# Substitutions in a nanobody against a Cyclobacterium thioredoxin family protein

The target was a thioredoxin family protein from Cyclobacterium.

Target sequence: MEIMEPLTLKKYLNENPAVLIYFFGEGCGVCQVLYPKIKKLITDEFPKIDLLKLDAGHHLKLAAQLRMLSVPGILLFMEGKEVFRSNGLVSITDIQAQIARPYGFLYGE

Starting nanobody: EVQLVESGGGLVQAGGSLRLSCVASGITNGKFLAAWYRQPPGNERDWVATIPNRTPLYADSVKGRFTVSRDNAKNTLYLQMNSLEPEDTATYYCWDMRDDIWGQGTLVTVSS

The two are predicted to dock like this:
Amino acid sequence: MEIMEPLTLKKYLNENPAVLIYFFGEGCGVCQVLYPKIKKLITDEFPKIDLLKLDAGHHLKLAAQLRMLSVPGILLFMEGKEVFRSNGLVSITDIQAQIARPYGFLYGE
Amino acid sequence: EVQLVESGGGLVQAGGSLRLSCVASGITNGKFLAAWYRQPPGNERDWVATIPNRTPLYADSVKGRFTVSRDNAKNTLYLQMNSLEPEDTATYYCWDMRDDIWGQGTLVTVSS
């Protein structure tokens, strides 16, 4: 069953300045380890980013439309446009660096 | 963790109205982001309505009859259902988009 309609996500992305989508899957041990680090990073350093945690298995149509090929998957949207994505093995330090510049540009930091 | 509780379901005659509520606990940053779904008896769960920020979106089958709204101070999503039809009979669920979590559902039965 497809839970999130692609039009709903498109509308949300256009109405919110910064959205980070974290795709996970059941049985993904890397996903379980990485997510708390992502949540802490966003909460502590990028609090204006809306963080969505979506199960890829419950959102197959959406994941396909976003070309999400594997989990964990991370996509950052700003002003409705994808500004970066990451799949699989990625360090929290690399993710922080990829977020920092567009975040600073958008919010004057 | 986020928990969702739906309420307001019941038995109503066709043409009648009901207002559903979905109350969330465990929300940490002030934005409650949820949608309404329904599951007719013996059928799959279908999307009904959502309000991503300001502008609501509706399934074609409910446009003009249902109104979704949100009160972020109370972490509550509402669904006002007017001009109810027997085809609206379903268990109505609230789904939290941020944490991908469902409520327990509230039953709406519309009699002809």
């Amino acid at each position: 069953m497809e839970i999130m309609e692609p039009l709903t996500l498109k509308k949300y992305l256009n109405e919110n300045p910064a959205v980070l989508i974290y795709f996970f899957g059941e049985g993904c041990g890397v996903c379980q380890v990485l997510y708390p680090k992502i949540k802490k990073l966003i909460t502590d350093e990028f609090p204006k980013i809306d963080l969505l945690k979506l199960d890829a298995g419950h959102h197959l149509k959406l994941a396909a439309q976003l070309r999400m090929l594997s989990v964990p998957g991370i996509l950052l949207f700003m002003e409705g446009k994808e500004v970066f994505r990451s799949n699989g093995l990625v360090s929290i330090t690399d993710i922080q660096a990829q977020i920092a510049r567009p975040y600073g540009f958008l919010y004057g930091e | 963790e986020v928990q969702l509780v739906e309420s307001g379901g019941g038995l109503v005659q066709a043409g009648g109205s009901l207002r559903l509520s979905c109350v969330a606990s465990g929300i940490t940053n002030g934005k409650f982001l949820a949608a309404w779904y329904r599951q007719p008896p013996g059928n799959e769960r279908d999307w009904v309505a959502t309000i991503p920020n300001r502008t609501p979106l509706y399934a074609d089958s409910v446009k003009g009859r249902f109104t979704v709204s949100r009160d972020n101070a109370k972490n509550t999503l509402y669904l006002q259902m007017n001009s109810l039809e027997p085809e609206d009979t379903a268990t109505y669920y609230c789904w939290d988009m941020r944490d991908d979590i469902w409520g327990q559902g509230t039953l709406v039965t519309v009699s002809s």

All structures and binding effects described here were computed predictions, not experimental measurements.

## CDR2 and CDR3

The first design combined R54K in CDR2 with R98Y in CDR3 (numbering runs sequentially along each chain). The starting nanobody served as the reference, the best design so far, but could not be placed reliably on the target, so its contacts were unknown. Predicted affinity went down. The variant's placement was also uncertain and offered no explanation.

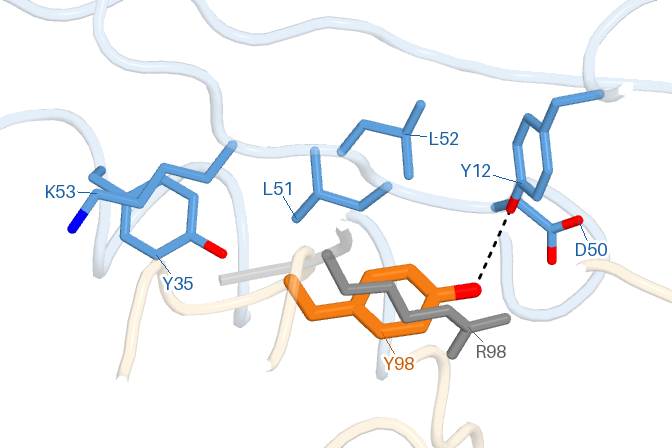
R98Y near target Y12, Y35 and D50 to K53, with the old side chain gray, the new one orange and target residues blue. Dashes in these pictures mark polar contacts in a single prediction; the text counts only contacts that most of the models share.

The next design made R98Y alone, replacing the same unplaced arginine. Modelled binding fell relative to the reference. Tyrosine was therefore unfavorable in this background, though no dependable structure showed why.

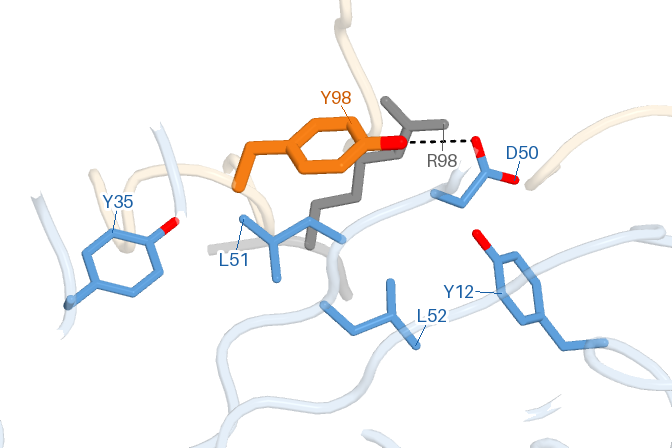
R98Y with target Y12, Y35 and D50 to L52.

T50E and P52T changed two CDR2 residues whose partners were likewise unknown. Predicted affinity for the target worsened. With the complex still uncertain, the cost of adding a charge could not be separated from that of removing a rigid proline.

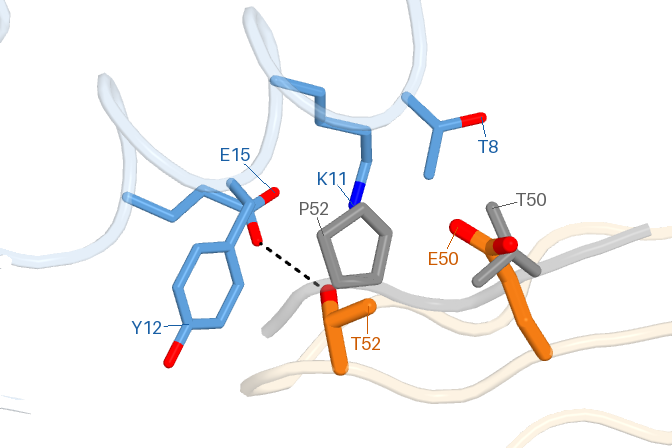
T50E and P52T with target T8, K11, Y12 and E15.

N53D, T55G and L57Y replaced three more CDR2 residues without assigned contacts. The complex was predicted to form less readily. Again no trustworthy arrangement emerged, and the starting nanobody remained the reference.

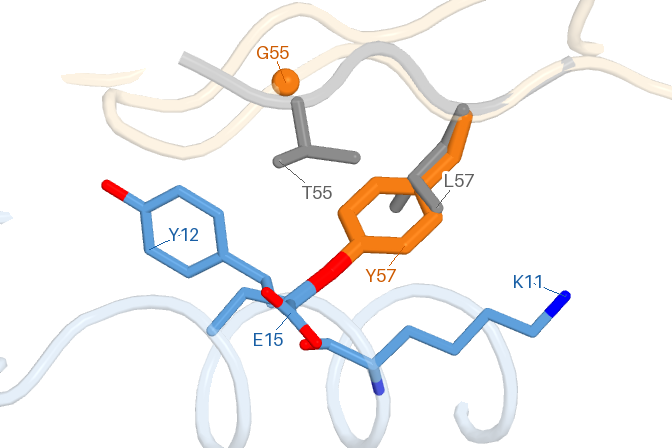
An overlay showing T55G and L57Y with target K11, Y12 and E15.

R54K was then combined with D99E and D100S in CDR3, all at positions with no known partners. The result was a better predicted binder, which became the reference.

The nanobody now had a defined placement. E99 formed a salt bridge with target K39 and both touched and hydrogen-bonded to target Y35. S100 rested against target F24 and bonded to the backbone of target K53, while the K54 backbone bonded to target E15. Glutamate's extra reach over aspartate may have helped, but no substitution was isolated.

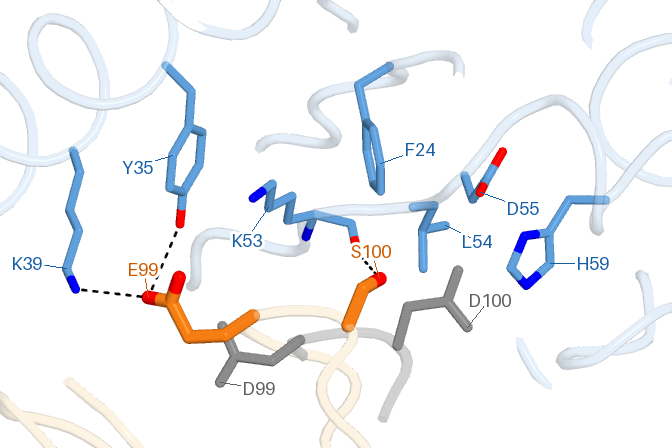
D99E and D100S with target F24, Y35, K39 and K53.

K54W and R98T came next. K54 had its backbone hydrogen bond to target E15, and R98 had a salt bridge with target D50 and a main-chain pairing with target K53. Predicted affinity rose sharply, and both substitutions were carried forward.

The nanobody shifted on the target. W54 lay against target P17, its backbone bonding to target N16. T98 touched target L51 and hydrogen-bonded to its backbone, while its own backbone bonded to target Y35. CDR1 gained contacts with target K39, T43 and P47, as some nanobody contacts with target Y12, E15 and N16 disappeared. A short hydroxyl side chain plausibly suited the edge of the target strand, although the gain belonged to the pair.

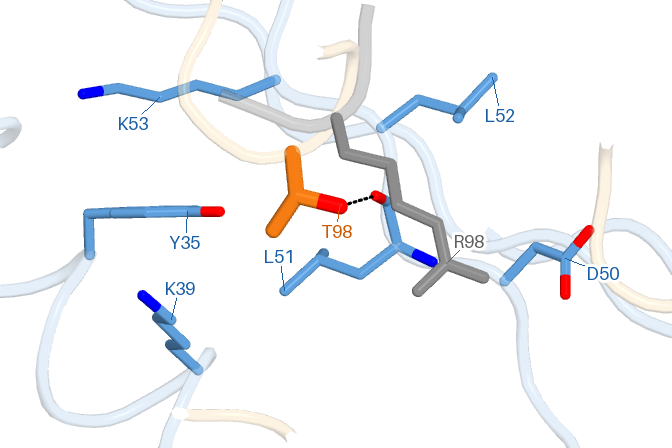
R98T with target Y35, K39 and D50 to K53.

## CDR1 and its neighboring loops

N29M replaced a CDR1 asparagine that lay against K39 and T43 on a target helix. Modelled binding stayed about level, and the reference was kept. M29 touched target K40 and T43, while nanobody T28 lost its hydrogen bond to target K39, suggesting a roughly even trade.

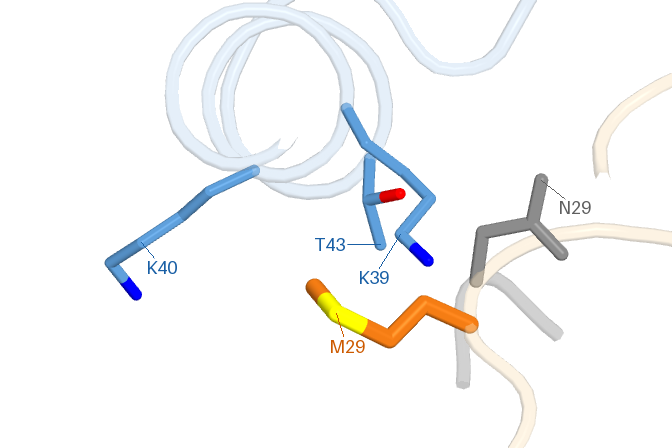
N29M with target K39, K40 and T43.

K31R, T55I and E99L altered all three loops. K31 had hydrogen-bonded to the backbone of target P47 and I49, T55 had engaged target E15 and N16, and E99 had paired with target K39. Predicted affinity worsened greatly, and the nanobody could no longer be placed reliably. Leucine cannot form a salt bridge, which made E99L a reasonable suspect, though the other substitutions may have contributed.

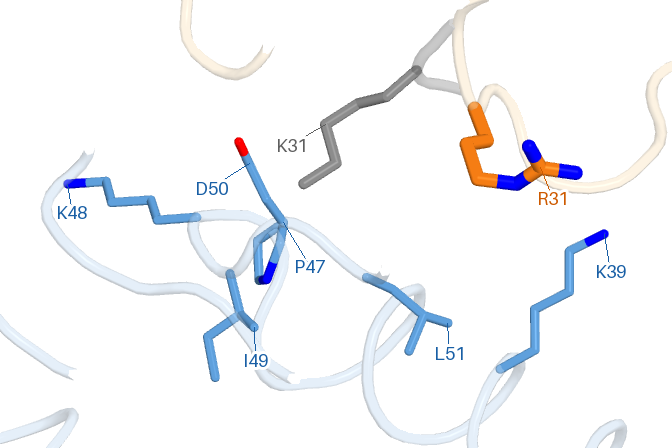
An overlay showing K31R with target K39 and P47 to L51.

Another design combined T28W, L33V and M97S. T28 had bonded to target K39 and L33 had touched target D50. M97 had lain against target Y12 and L52 while pairing its backbone with that of target K53. The complex was predicted to form far less readily.

W28 found no lasting partner, whereas V33 touched target Y12, D50 and L52. S97 added a bond to the backbone of target L51 but lost target Y12. Nanobody K31 and T55 also lost contacts. Removing methionine's long nonpolar side chain from a hydrophobic patch was one possible cause.

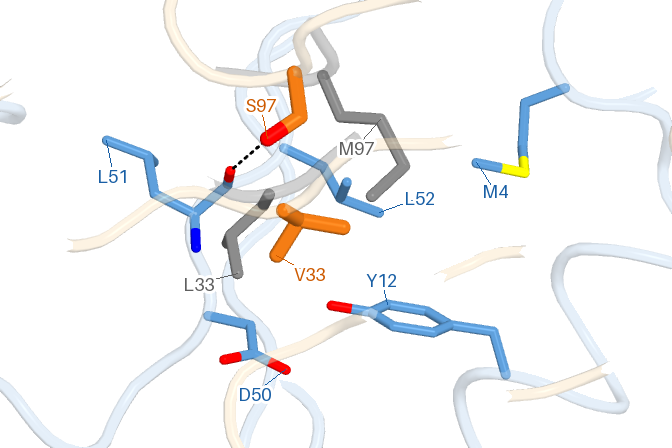
L33V and M97S with target M4, Y12 and D50 to L52.

## CDR2 and the target's loops

N53Q lengthened a residue that touched target D50 and bonded to it through the nanobody backbone. This gave a better predicted binder and a new reference.

Q53 kept those contacts and added hydrogen bonds to target D50 and the backbone of target P47 and I49. Nanobody K31 gave up its bond to target I49 but settled against target P47, and W54 reached target K48. One extra methylene probably brought the amide within range of the target loop.

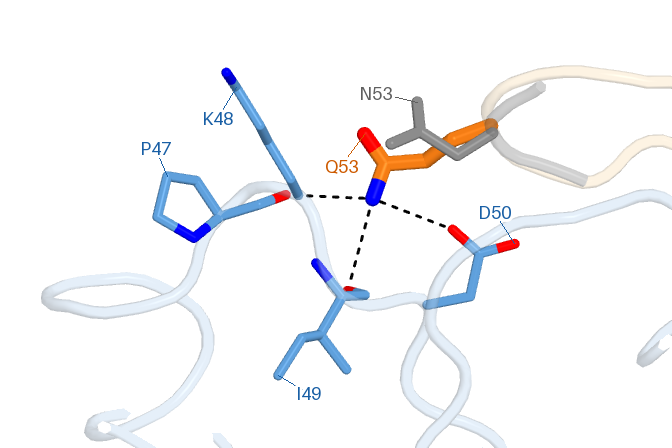
N53Q with target P47, K48, I49 and D50.

K31T and T55R followed. K31 had touched target P47 and bonded to its backbone, while T55 had done the same with target E15 and also bonded to target N16. Predicted affinity was essentially flat, so neither was retained.

T31 had no persistent contact, and R55 kept only its backbone bond to target N16. Nanobody W54 moved from target K48 toward N16, and S100 settled against target K53. The lost contacts were apparently either dispensable or offset.

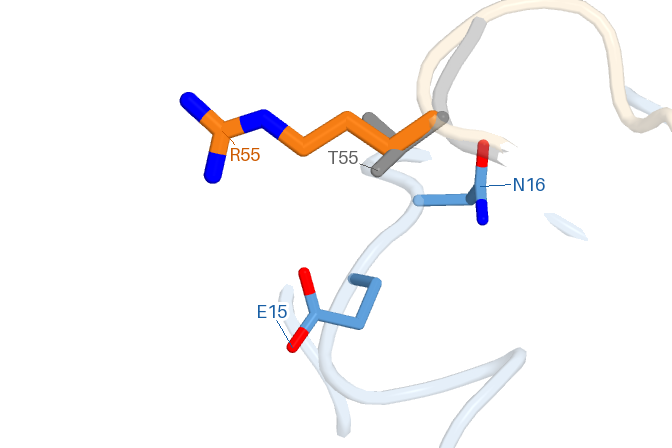
T55R with target E15 and N16.

L33W, W54Y and P56K were made together. L33 had touched target D50, W54 had engaged target N16, P17 and K48, and P56 had only grazed target E15. Modelled binding dropped far below the reference.

W33 and K56 made marginal contact, and Y54 kept only target P17. Despite some gains around CDR3, nanobody T50 lost target Y12 and Q53 lost contacts with target I49 and D50. A bulky tryptophan at position 33 may have disturbed its neighbors, but it was not tested alone.

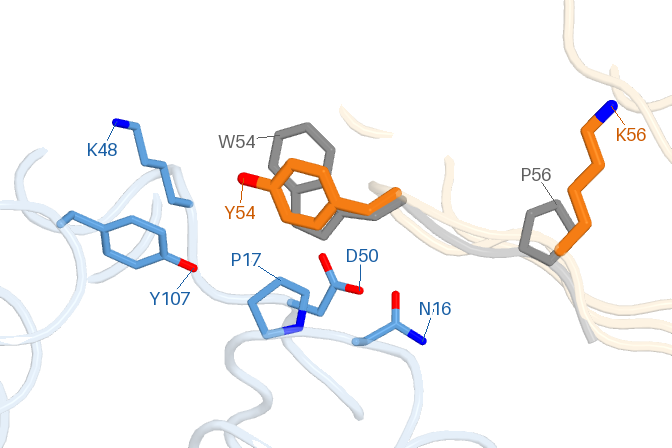
W54Y and P56K with target N16, P17, K48 and D50.

The next design carried N29S, W54R and T98Y. N29 had bonded to target T43, W54 had lain against target P17 and K48, and T98 had bonded to target Y35 and the backbone of target L51. The complex was expected to form less readily.

S29 scarcely reached target T43. R54 engaged target E15 and P17 and formed a salt bridge with target E79. Y98 contacted target K39, T43 and L51 but lost the bond to the L51 backbone. That loss may have mattered, consistent with tyrosine's earlier poor showing here, although the contacts did not settle the cause.

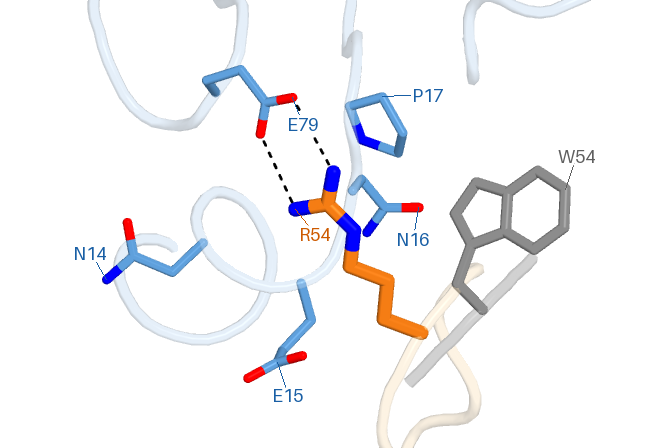
An overlay showing W54R with target N14 to P17 and E79.

F32I, P52A and W54K were then combined. F32 had no stable partner, P52 had rested against target Y12 and N16, and W54 had engaged target N16, P17 and K48. The design was a better predicted binder, and all three substitutions entered the reference.

I32 also lacked a stable partner, and A52 only brushed target E15 and N16. K54 lay against target E15 and paired backbones with it. Nanobody Q53 exchanged its bonds to target P47 and I49 for a backbone bond to target N16, while K31 regained target I49 and formed a salt bridge with target D50. The benefit may have come from this wider rearrangement, and tryptophan at position 54 was evidently not required.

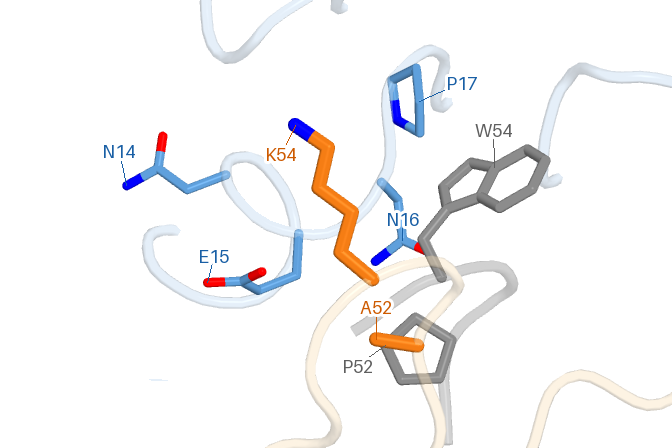
An overlay showing P52A and W54K with target N14 to P17.

## Around target K39 and D50

L33V, A52M and E99R replaced residues that, respectively, touched target D50, brushed target E15 and N16, and paired with target K39. Predicted affinity fell steeply, and no reliable complex remained. Arginine would be expected to repel the target lysine, though the other substitutions could also have disrupted the fit.

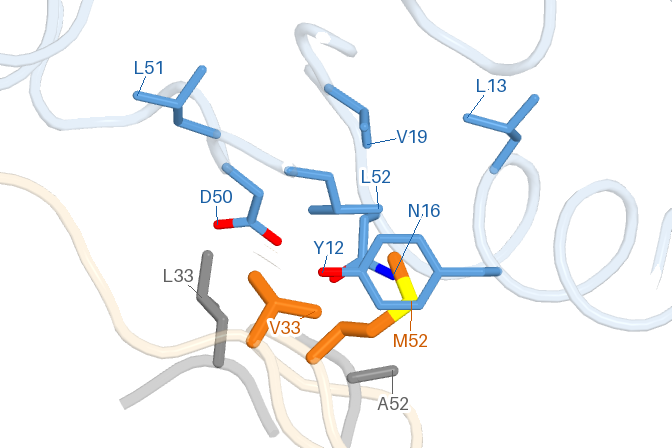
An overlay showing L33V and A52M with target Y12, N16, D50 and L52.

E99G changed only the glutamate that formed the salt bridge with target K39. Modelled binding moved far downward, and the placement again became uncertain. Glycine may have loosened the loop, but the similar results in designs carrying leucine or arginine pointed to the lost charge pair as a shared cause.

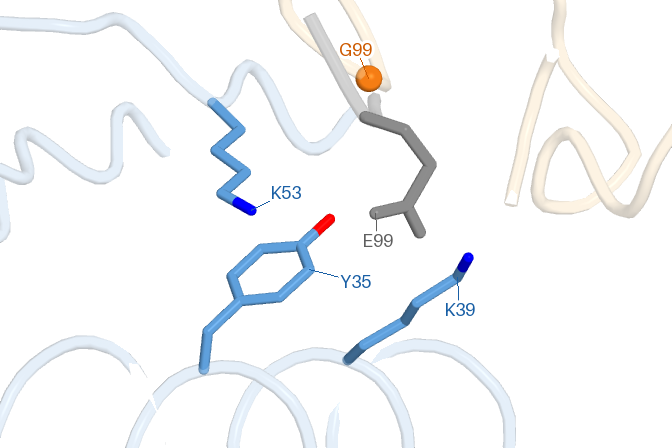
E99G with target Y35, K39 and K53.

## CDR2 along the target helix

T50I replaced a threonine that rested against target Y12. Predicted affinity was roughly maintained, and the reference stood. I50 touched the same tyrosine, while nanobody Q53 gained a bond to the backbone of target K48 and L57 reached target E15. Either branched side chain seemed adequate, with little dependence on the hydroxyl.

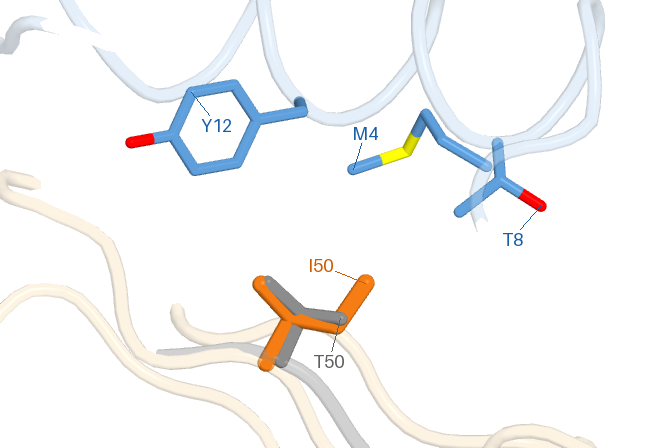
T50I with target M4, T8 and Y12.

T55I changed a residue that bonded to target E15 through its own backbone. The complex was predicted to form about as readily, and the substitution was not kept. I55 preserved that bond and added contact with target E15, while nanobody S100 lost its bond to target K53. A backbone interaction can survive a change of side chain, which probably explained the tolerance.

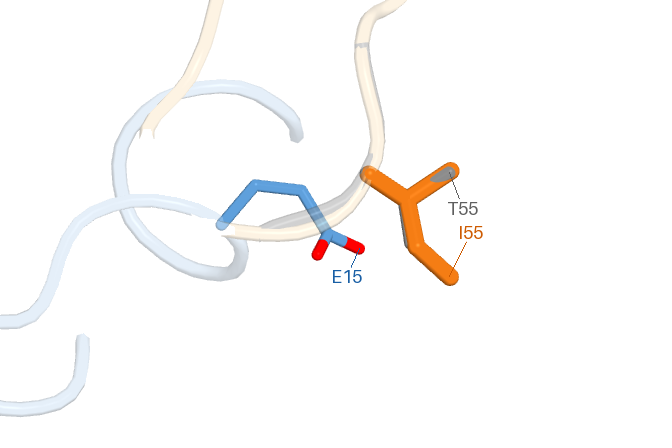
T55I with target E15.

## The whole interface

The best design overall was the reference established by F32I, P52A and W54K. It differed from the start by F32I, P52A, N53Q, R54K, R98T, D99E and D100S, and it was predicted to bind far better, with a confidently modelled interface.

Final nanobody: EVQLVESGGGLVQAGGSLRLSCVASGITNGKILAAWYRQPPGNERDWVATIAQKTPLYADSVKGRFTVSRDNAKNTLYLQMNSLEPEDTATYYCWDMTESIWGQGTLVTVSS

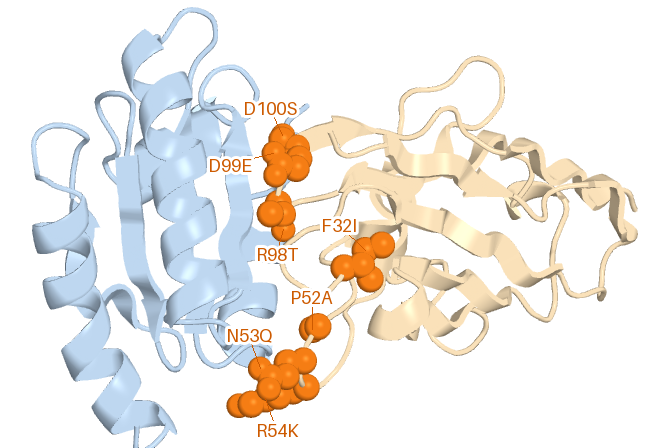
The final complex, with the target pale blue, the nanobody pale orange and side chains that differ from the start as orange spheres.

The predictions favored a CDR3 that followed the target strand from L51 to K53. Glutamate at nanobody position 99, opposite target K39, had the clearest support. Around it, nonpolar M97 covered target Y12, and the small hydroxyl residues T98 and S100 bonded to the target backbone, though these preferences came from combined substitutions. Nanobody Y37, W47, W95 and W102 supplied aromatic contacts, largely near the target's N-terminus, but were never varied.

In the other loops, the predictions favored glutamine at position 53, which ended beside target N16 and P17. The best design also placed K31 and L33 at target D50, and a small A52 with K54 near target E15. Positions 29, 50 and 55 accepted nonpolar replacements without benefit, and K31 could be replaced in one pairing at no clear cost.

The predictions argued most directly against removing the glutamate at 99 or placing tyrosine at 98. They also warranted caution about replacing L33 or shortening M97, changes seen only in combinations expected to bind far worse.